The target is a DUF1905 domain-containing protein from the TACK group.

Target sequence: MPIVGKIELKADKDVAAGAETSLSELFSYSERRKEFTLESDIERDKTKLRITVSKLESLETVADITKKKGEKTNIWMVMKIADFSKKVKAKEDIKKGDSLTVTVEAL

Starting nanobody, numbered sequentially rather than by an antibody scheme: QLQLVESGGGLVQAGGSLRLSCTASGSADEMGWFRQGPGKEREFVAYIYVDSGYTYYADSVKGRFTISRDNAKNTLYLQMNSLKSEDTAVYYCAALYIYDGRDYEVWGKGTRVTVSS

Structure prediction before any mutation:
């Protein structure tokens, strides 16, 4: 599956292994706005995405924005607002301040 | 380029109400309200998907704030009820729109809300 983008974001809270969290709880608004360069084109409501945050189970969604390879974006614009509230399970302990890799893949 | 102008900010007592407006110079696909309180980062408040009418709220404002839109006037509203001192912030209108097959994000200059005790 092609990589759309990859970025390091800082966790804003502790989450115990096995507990659920959401991306809106785990990352501040400013972290969700940090830029990365697109490695592939994406099309709003058409490009299916897998979002994988290190130490969390993945979530799937569809792109909320249309942009071309080489343009800058952030996960706030790429994902639907509702996706940030979806609960996902932590596979490992997360500590506030941890740098977590967020990988966005086209499906 | 789409322009956004906020209005309606001011001083209000705790427990009071205020309605913010944001007039857009054209159509948008998504619009929302964000705020930045003293010494804080900008945070999400409320959002609307224009076509579907779906709305979303930050947990801190659910049940107190209502986002709405007059599509004919391209105007977004935020009705703020039961205001608390922690609602003191500059409130920004934001919009996402599609032009020439690409999405653009635009912001207003903000309107100040101060909630006194």
């Amino acid at each position: 599956m092609p990589i759309v983008g990859k970025i390091e974001l800082k966790a804003d809270k502790d989450v115990a292994a096995g507990a659920e969290t959401s991306l809106s709880e785990l990352f501040s608004y400013s972290e969700r706005r940090k830029e990365f360069t697109l490695e592939s084109d994406i099309e709003r409501d058409k490009t299916k995405l897998r979002i994988t945050v290190s130490k969390l189970e993945s979530l799937e969604t569809v792109a909320d924005i249309t942009k071309k390879k080489g343009e800058k974006t952030n996960i706030w614009m790429v994902m639907k607002i509702a996706d940030f509230s979806k609960k996902v399970k932590a596979k490992e302990d997360i500590k506030k301040g941890d740098s977590l890799t967020v990988t966005v893949e086209a499906l | 380029q789409l322009q956004l102008v906020e209005s309606g900010g001011g001083l209000v007592q705790a427990g009071g109400s205020l309605r913010l407006s944001c007039t857009a110079s054209g159509s948008a696909d998504e619009m929302g309200w964000f705020r930045q309180g003293p010494g804080k980062e900008r945070e999400f408040v409320a959002y609307i998907y224009v076509d579907s009418g779906y709305t979303y709220y930050a947990d801190s404002v659910k049940g107190r704030f209502t986002i709405s839109r007059d599509n004919a006037k391209n105007t977004l509203y935020l009705q703020m009820n039961s205001l608390k001192s922690e609602d003191t912030a500059v409130y920004y209108c934001a919009a996402l729109y599609i032009y020439d097959g690409r999405d653009y994000e635009v912001w207003g200059k903000g309107t100040r809300v101060t909630v006194s005790s």

Every structure described here, and every gain, loss or lack of change in binding, is computed rather than measured.

## Mutant 1: E105→W

Following E105→W, the binder is predicted to bind more weakly than the starting design, which is our template until a mutant beats it. A negatively charged side chain gives way to a large aromatic one. Neither version docks reliably, so contacts cannot explain the loss.

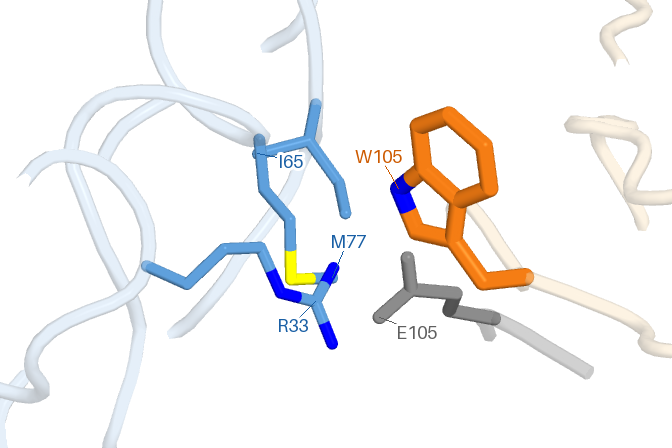
Binder E105→W with target R33, I65 and M77, showing the old side chain in gray, the new one in orange and target residues in blue. Throughout, dashed lines are the polar contacts of just the one model drawn; a bond that most other predictions lack is treated as absent in the text.

## Mutant 2: D103→F

With D103→F, the modelled hold on the target is looser than the template's. This substitution also trades a carboxylate for a hydrophobic ring. The binder's placement is uncertain before and after, leaving the cause open, and D103 stays.

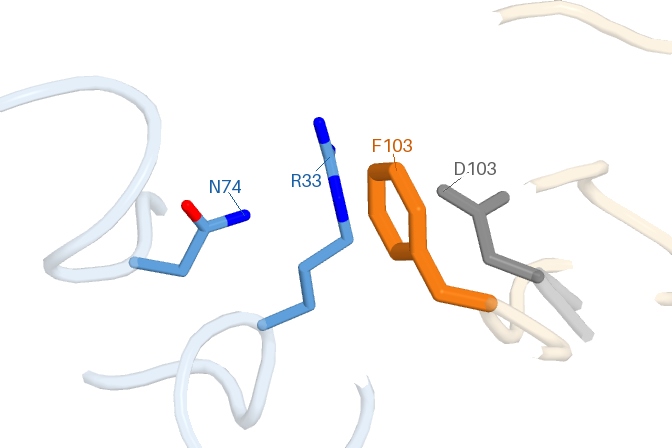
Binder D103→F with target R33 and N74, the template overlaid on the mutant's pose.

## Mutant 3: Y47→K and D103→Q

The verdict on Y47→K with D103→Q is that predicted binding worsens. The pair adds a positive charge and removes a negative one. There is still no dependable structure and no way to divide the blame, so neither is kept.

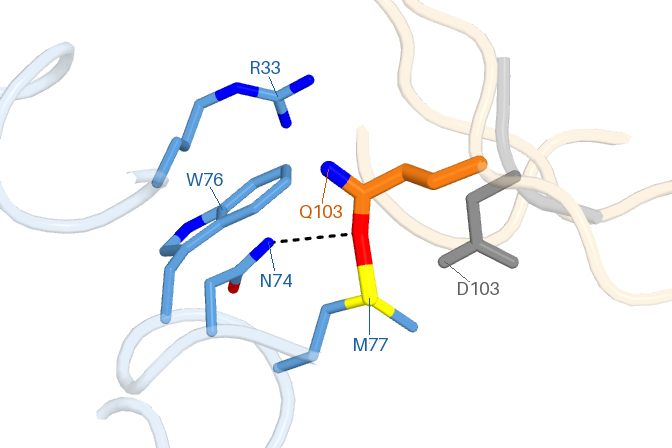
Binder D103→Q with target R33, N74, W76 and M77, the template overlaid on the mutant's pose.

## Mutant 4: G101→R and D103→L

Following G101→R and D103→L, the binder is expected to bind more weakly. Its third binding loop loses a flexible glycine and an acid, but without a settled placement we cannot tell which matters. The template is unchanged.

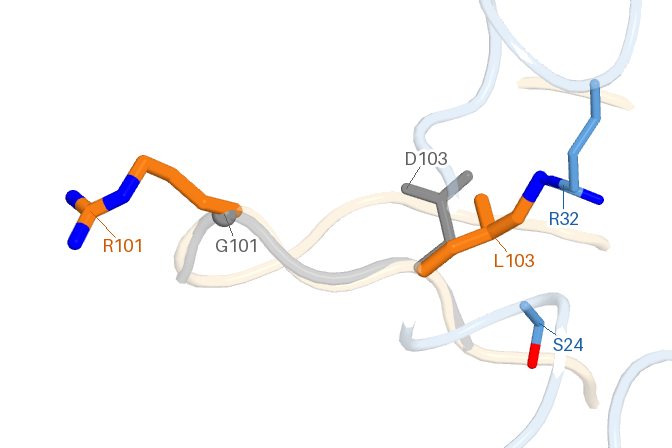
Binder G101→R and D103→L with target S24 and R32, the template overlaid on the mutant's pose.

## Mutant 5: D29→Y

With D29→Y, the binder is predicted to hold the target far more tightly. It now settles into a well-defined position, with binder Y29 resting against R44 in a target loop. An aspartate might seem the natural partner for arginine, but an aromatic ring offers a broad face for packing and cation–π attraction, which may explain the gain. This mutant becomes the template.

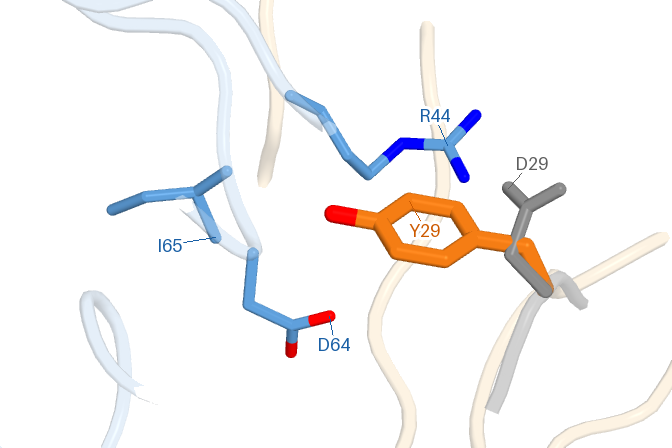
Binder D29→Y with target R44, D64 and I65.

## Mutant 6: E30→N and D103→Y

For E30→N with D103→Y, the computed verdict is much worse binding. Binder E30 sits near target D64, acid beside acid, while neutral N30 only grazes it. Binder D103 lies against target I65 and T66, hydrogen-bonds to the T66 backbone, and uses its own backbone to bond with target K67. Y103 keeps the packing but loses those bonds.

New hydrogen bonds appear from binder Y29 to target R44 and D64, and from binder Y56 to target S85, but evidently do not compensate. This pair alone cannot show which substitution is responsible, and both are dropped.

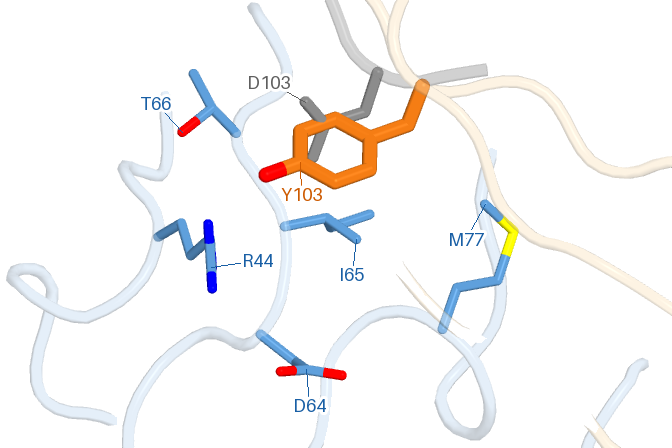
Binder D103→Y with target R44, D64, I65, T66 and M77.

## Mutant 7: D103→Y

Following D103→Y alone, predicted binding is far weaker. The template's attachment to target I65, T66 and K67 gives way to an uncertain placement of the whole binder. This substitution therefore does heavy damage without E30→N, perhaps because a bulky ring cannot meet the loop's backbone as a short carboxylate does. We keep D103.

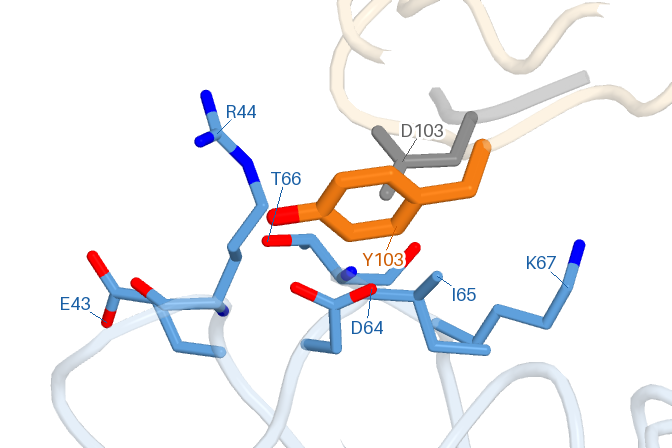
Binder D103→Y overlaid on the template's pose, with target residues including R44, I65, T66 and K67.

## Mutant 8: Y54→S

With Y54→S, modelled binding is tighter. Neither residue makes a lasting contact with the target, and elsewhere binder F44 loses its contact with target I81, so the contacts do not explain the gain. S54 joins Y29 in the template.

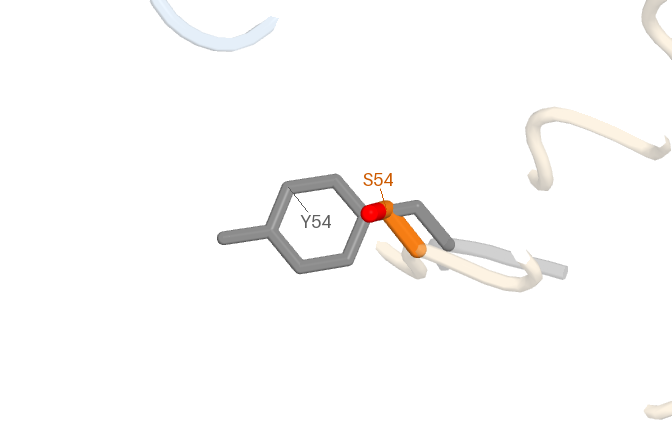
Binder Y54→S, with no target residue near enough to draw.

## Mutant 9: R102→N

The verdict on R102→N is that predicted binding holds about steady. Binder R102 forms a salt bridge with E71 on a target strand, whereas N102 finds no consistent partner. The bridge seems to add little, as often happens when water competes for both charges. The template retains R102.

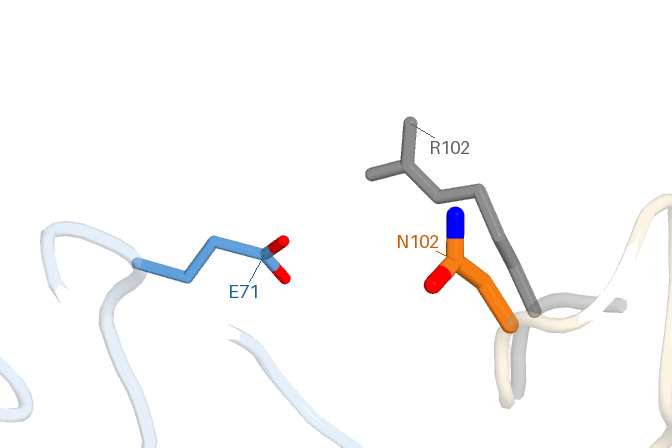
Binder R102→N with target E71.

## Mutant 10: Y49→W

Following Y49→W, the binder is expected to bind far more weakly. Binder Y49 leans on I81 in a target helix and hydrogen-bonds to its backbone, but with W49 the binder no longer docks reliably. Tryptophan is larger and lacks the hydroxyl, so it probably cannot reproduce that geometry. Y49 stays.

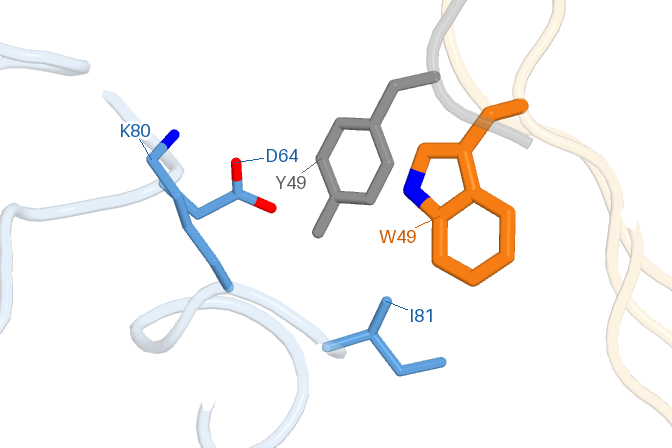
Binder Y49→W with target D64, K80 and I81.

## Mutant 11: Y56→I and L96→V

With Y56→I and L96→V, the predicted hold is much looser. Binder Y56 covers target I81 and A82, while I56 reaches only A82. Binder L96 brushes target D64, I65 and M77, and V96 loses even that light contact. Both smaller side chains may leave hydrophobic surface uncovered, but their effects cannot be separated. Neither is carried forward.

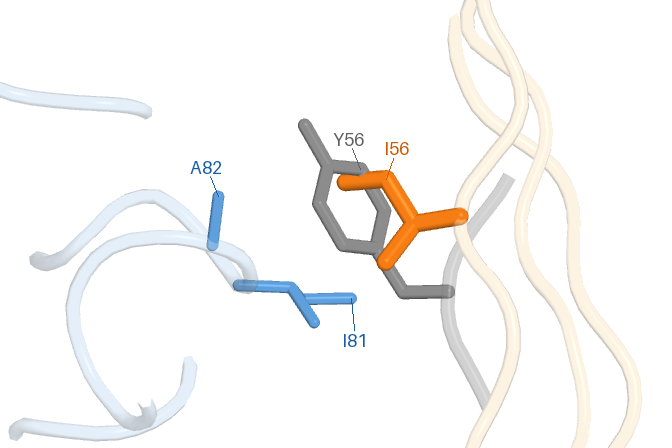
Binder Y56→I with target I81 and A82.

## Mutant 12: D103→Q

For D103→Q, the computed verdict is a large loss of binding. In the current template, binder D103 touches target T66 and hydrogen-bonds to its backbone. Q103 instead bonds to the backbone of target D64 and rests on I65. The longer, neutral side chain thus meets a different part of the loop, apparently a poor exchange, and the template stands.

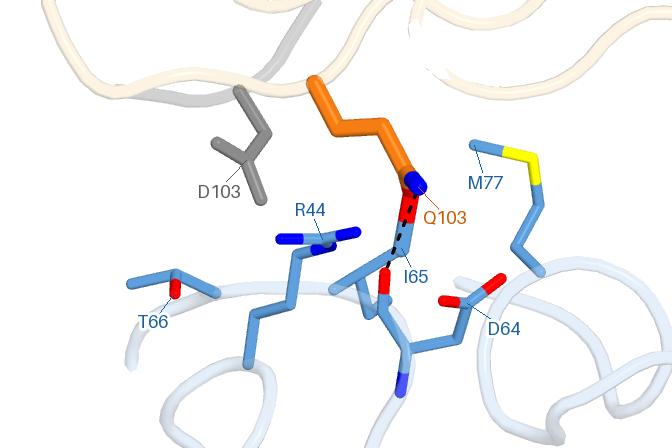
Binder D103→Q with target R44, D64, I65, T66 and M77.

## Mutant 13: D103→I

Following D103→I, modelled binding is far weaker. Binder I103 makes a hydrophobic contact with target I65, but the packing and hydrogen bond at T66 disappear. A new bond from binder Y29 to the backbone of target D64 does not make up the difference. This loop appears to need more than nonpolar packing, and D103 remains.

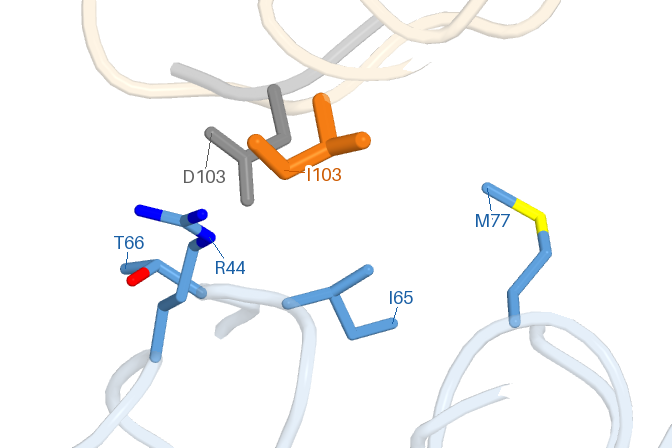
Binder D103→I with target R44, I65, T66 and M77.

## Mutant 14: L96→A and R102→E

With L96→A and R102→E, the binder is predicted to hold far more loosely. In the template, binder L96 skims target D64, I65 and M77, and binder R102 pairs with target E71. The mutant has no trustworthy placement.

Losing that salt bridge is tolerated in mutant 9, but glutamate could actively repel E71. Alanine could also leave a cavity that unsettles the binder's loop. Either or both may be responsible, and neither is kept.

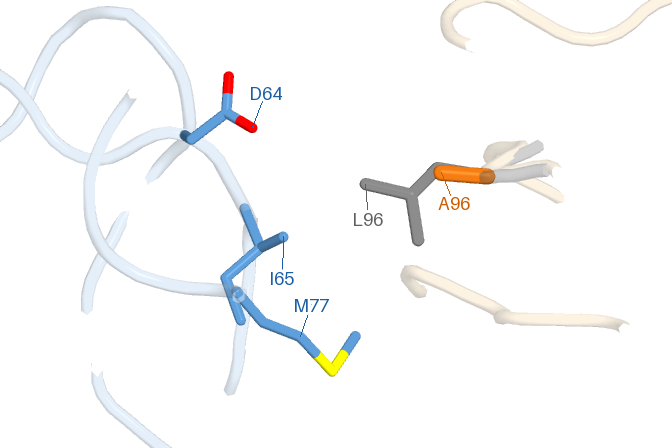
Binder L96→A overlaid on the template's pose, with target D64, I65 and M77.

## Mutant 15: E30→Q and I98→T

The verdict on E30→Q with I98→T is improved binding in the prediction. Where binder E30 places a negative charge beside target D64, Q30 offers it a hydrogen bond. Binder I98 has no stable partner, whereas T98 hydrogen-bonds to target R44. Elsewhere, binder Y49 gains packing and a hydrogen bond with target D64, and binder F44 meets the target's own Y29.

Relieving repulsion and adding a polar contact are both plausible benefits, so neither substitution gets sole credit. Both enter the template.

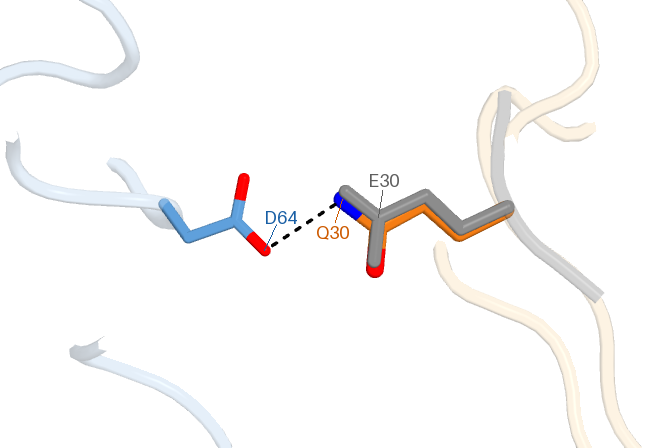
Binder E30→Q with target D64.

## Mutant 16: Y49→H

Following Y49→H, the binder is expected to bind far more weakly. Binder Y49 now spans target D64 and I81, touching and hydrogen-bonding to each, while H49 holds neither. Histidine is probably too short to bridge them. Together with the tryptophan result, this suggests that tyrosine's particular shape and hydroxyl matter. We keep Y49.

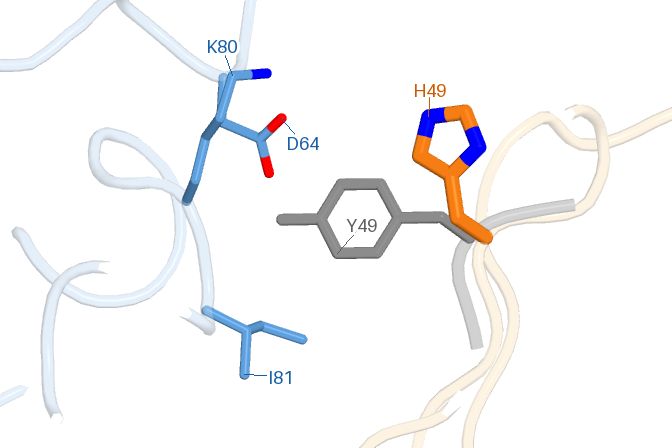
Binder Y49→H with target D64, K80 and I81.

## Mutant 17: E105→D

With E105→D, computed binding is looser. Both acids form a salt bridge with target R33 and lie against target M77, and the mutant even adds a contact between binder R42 and target Y29. The shorter side chain might strain the bridge, but the contacts themselves do not account for the loss. E105 stays.

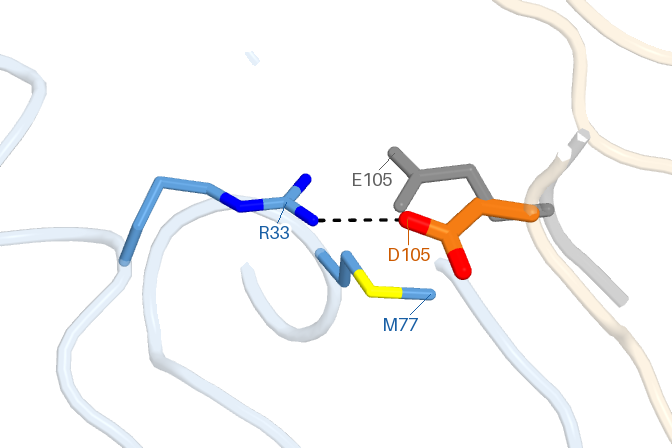
Binder E105→D with target R33 and M77.

## Mutant 18: D103→Y

For D103→Y on the current template, the predicted verdict is much worse binding. Here binder D103 forms a salt bridge with target R44, nestles against target I65 and T66, and hydrogen-bonds to the T66 backbone. Its own backbone also bonds with T66 and K67.

Y103 touches R44, I65 and T66 but makes none of those polar links, and binder T98 loses its bond to R44. The ring seems to disrupt a connected network, so it is not adopted.

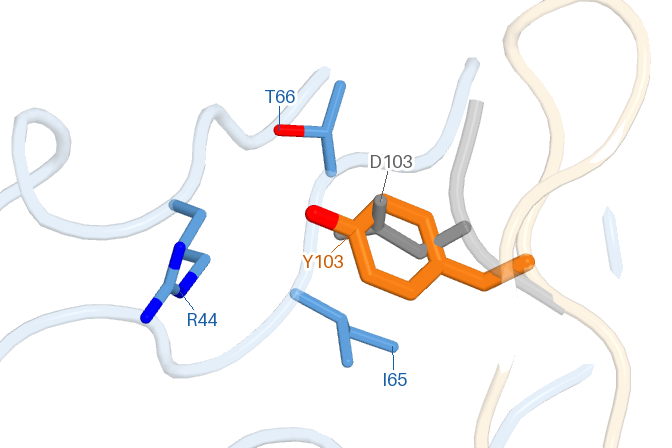
Binder D103→Y with target R44, I65 and T66.

## What this target wants from a binder

The best design is mutant 15, which carries D29→Y, E30→Q, Y54→S and I98→T. It is predicted to bind far better than the starting design, with a confidently modelled interface.

Its sequence: QLQLVESGGGLVQAGGSLRLSCTASGSAYQMGWFRQGPGKEREFVAYIYVDSGSTYYADSVKGRFTISRDNAKNTLYLQMNSLKSEDTAVYYCAALYTYDGRDYEVWGKGTRVTVSS

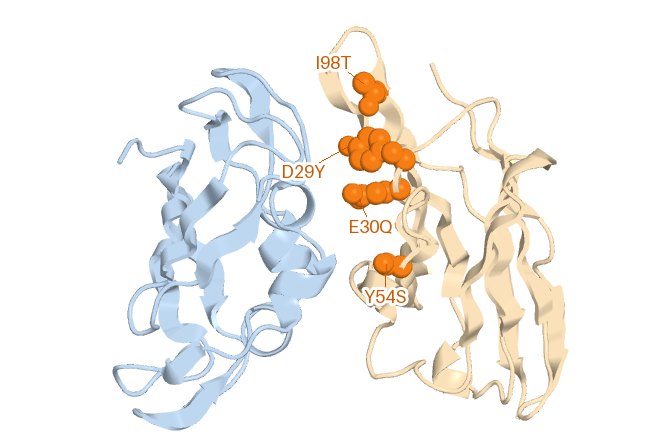
The whole complex, with the target in pale blue, the binder in pale orange and side chains that differ from the start as orange spheres.

At the target's loops, around R44 and from D64 to K67, the predictions favor closely matched polar chemistry. Binder position 103 does best with aspartate, short and negatively charged, which engages both R44 and the loop backbone. Tyrosine at binder position 29 also lies against R44 and gives the largest predicted gain. A neutral amide at binder position 30 and a small hydroxyl at 98 are favored as a pair, bonding to target D64 and R44 respectively.

At the target's helices, the predictions favor aromatic packing. Binder Y49 links target I81 to D64, and binder Y56 covers target I81 and A82. Binder F34 and F44 meet target Y29 and W76, and binder Y47 meets target W76 and I81, although of these rings only Y49 is tested alone. Glutamate is the preferred residue at binder position 105, against target R33 and M77, while the untested binder E41 hydrogen-bonds to target S30. Away from direct contact, serine is favored over tyrosine at binder position 54.

The predictions argue against aromatic, aliphatic or longer neutral replacements for binder D103, tryptophan or histidine at 49, and tryptophan or aspartate at 105. The salt bridge from binder R102 appears dispensable. Reversing that charge, or shrinking binder L96 or Y56, calls for caution, though the evidence comes only from paired substitutions.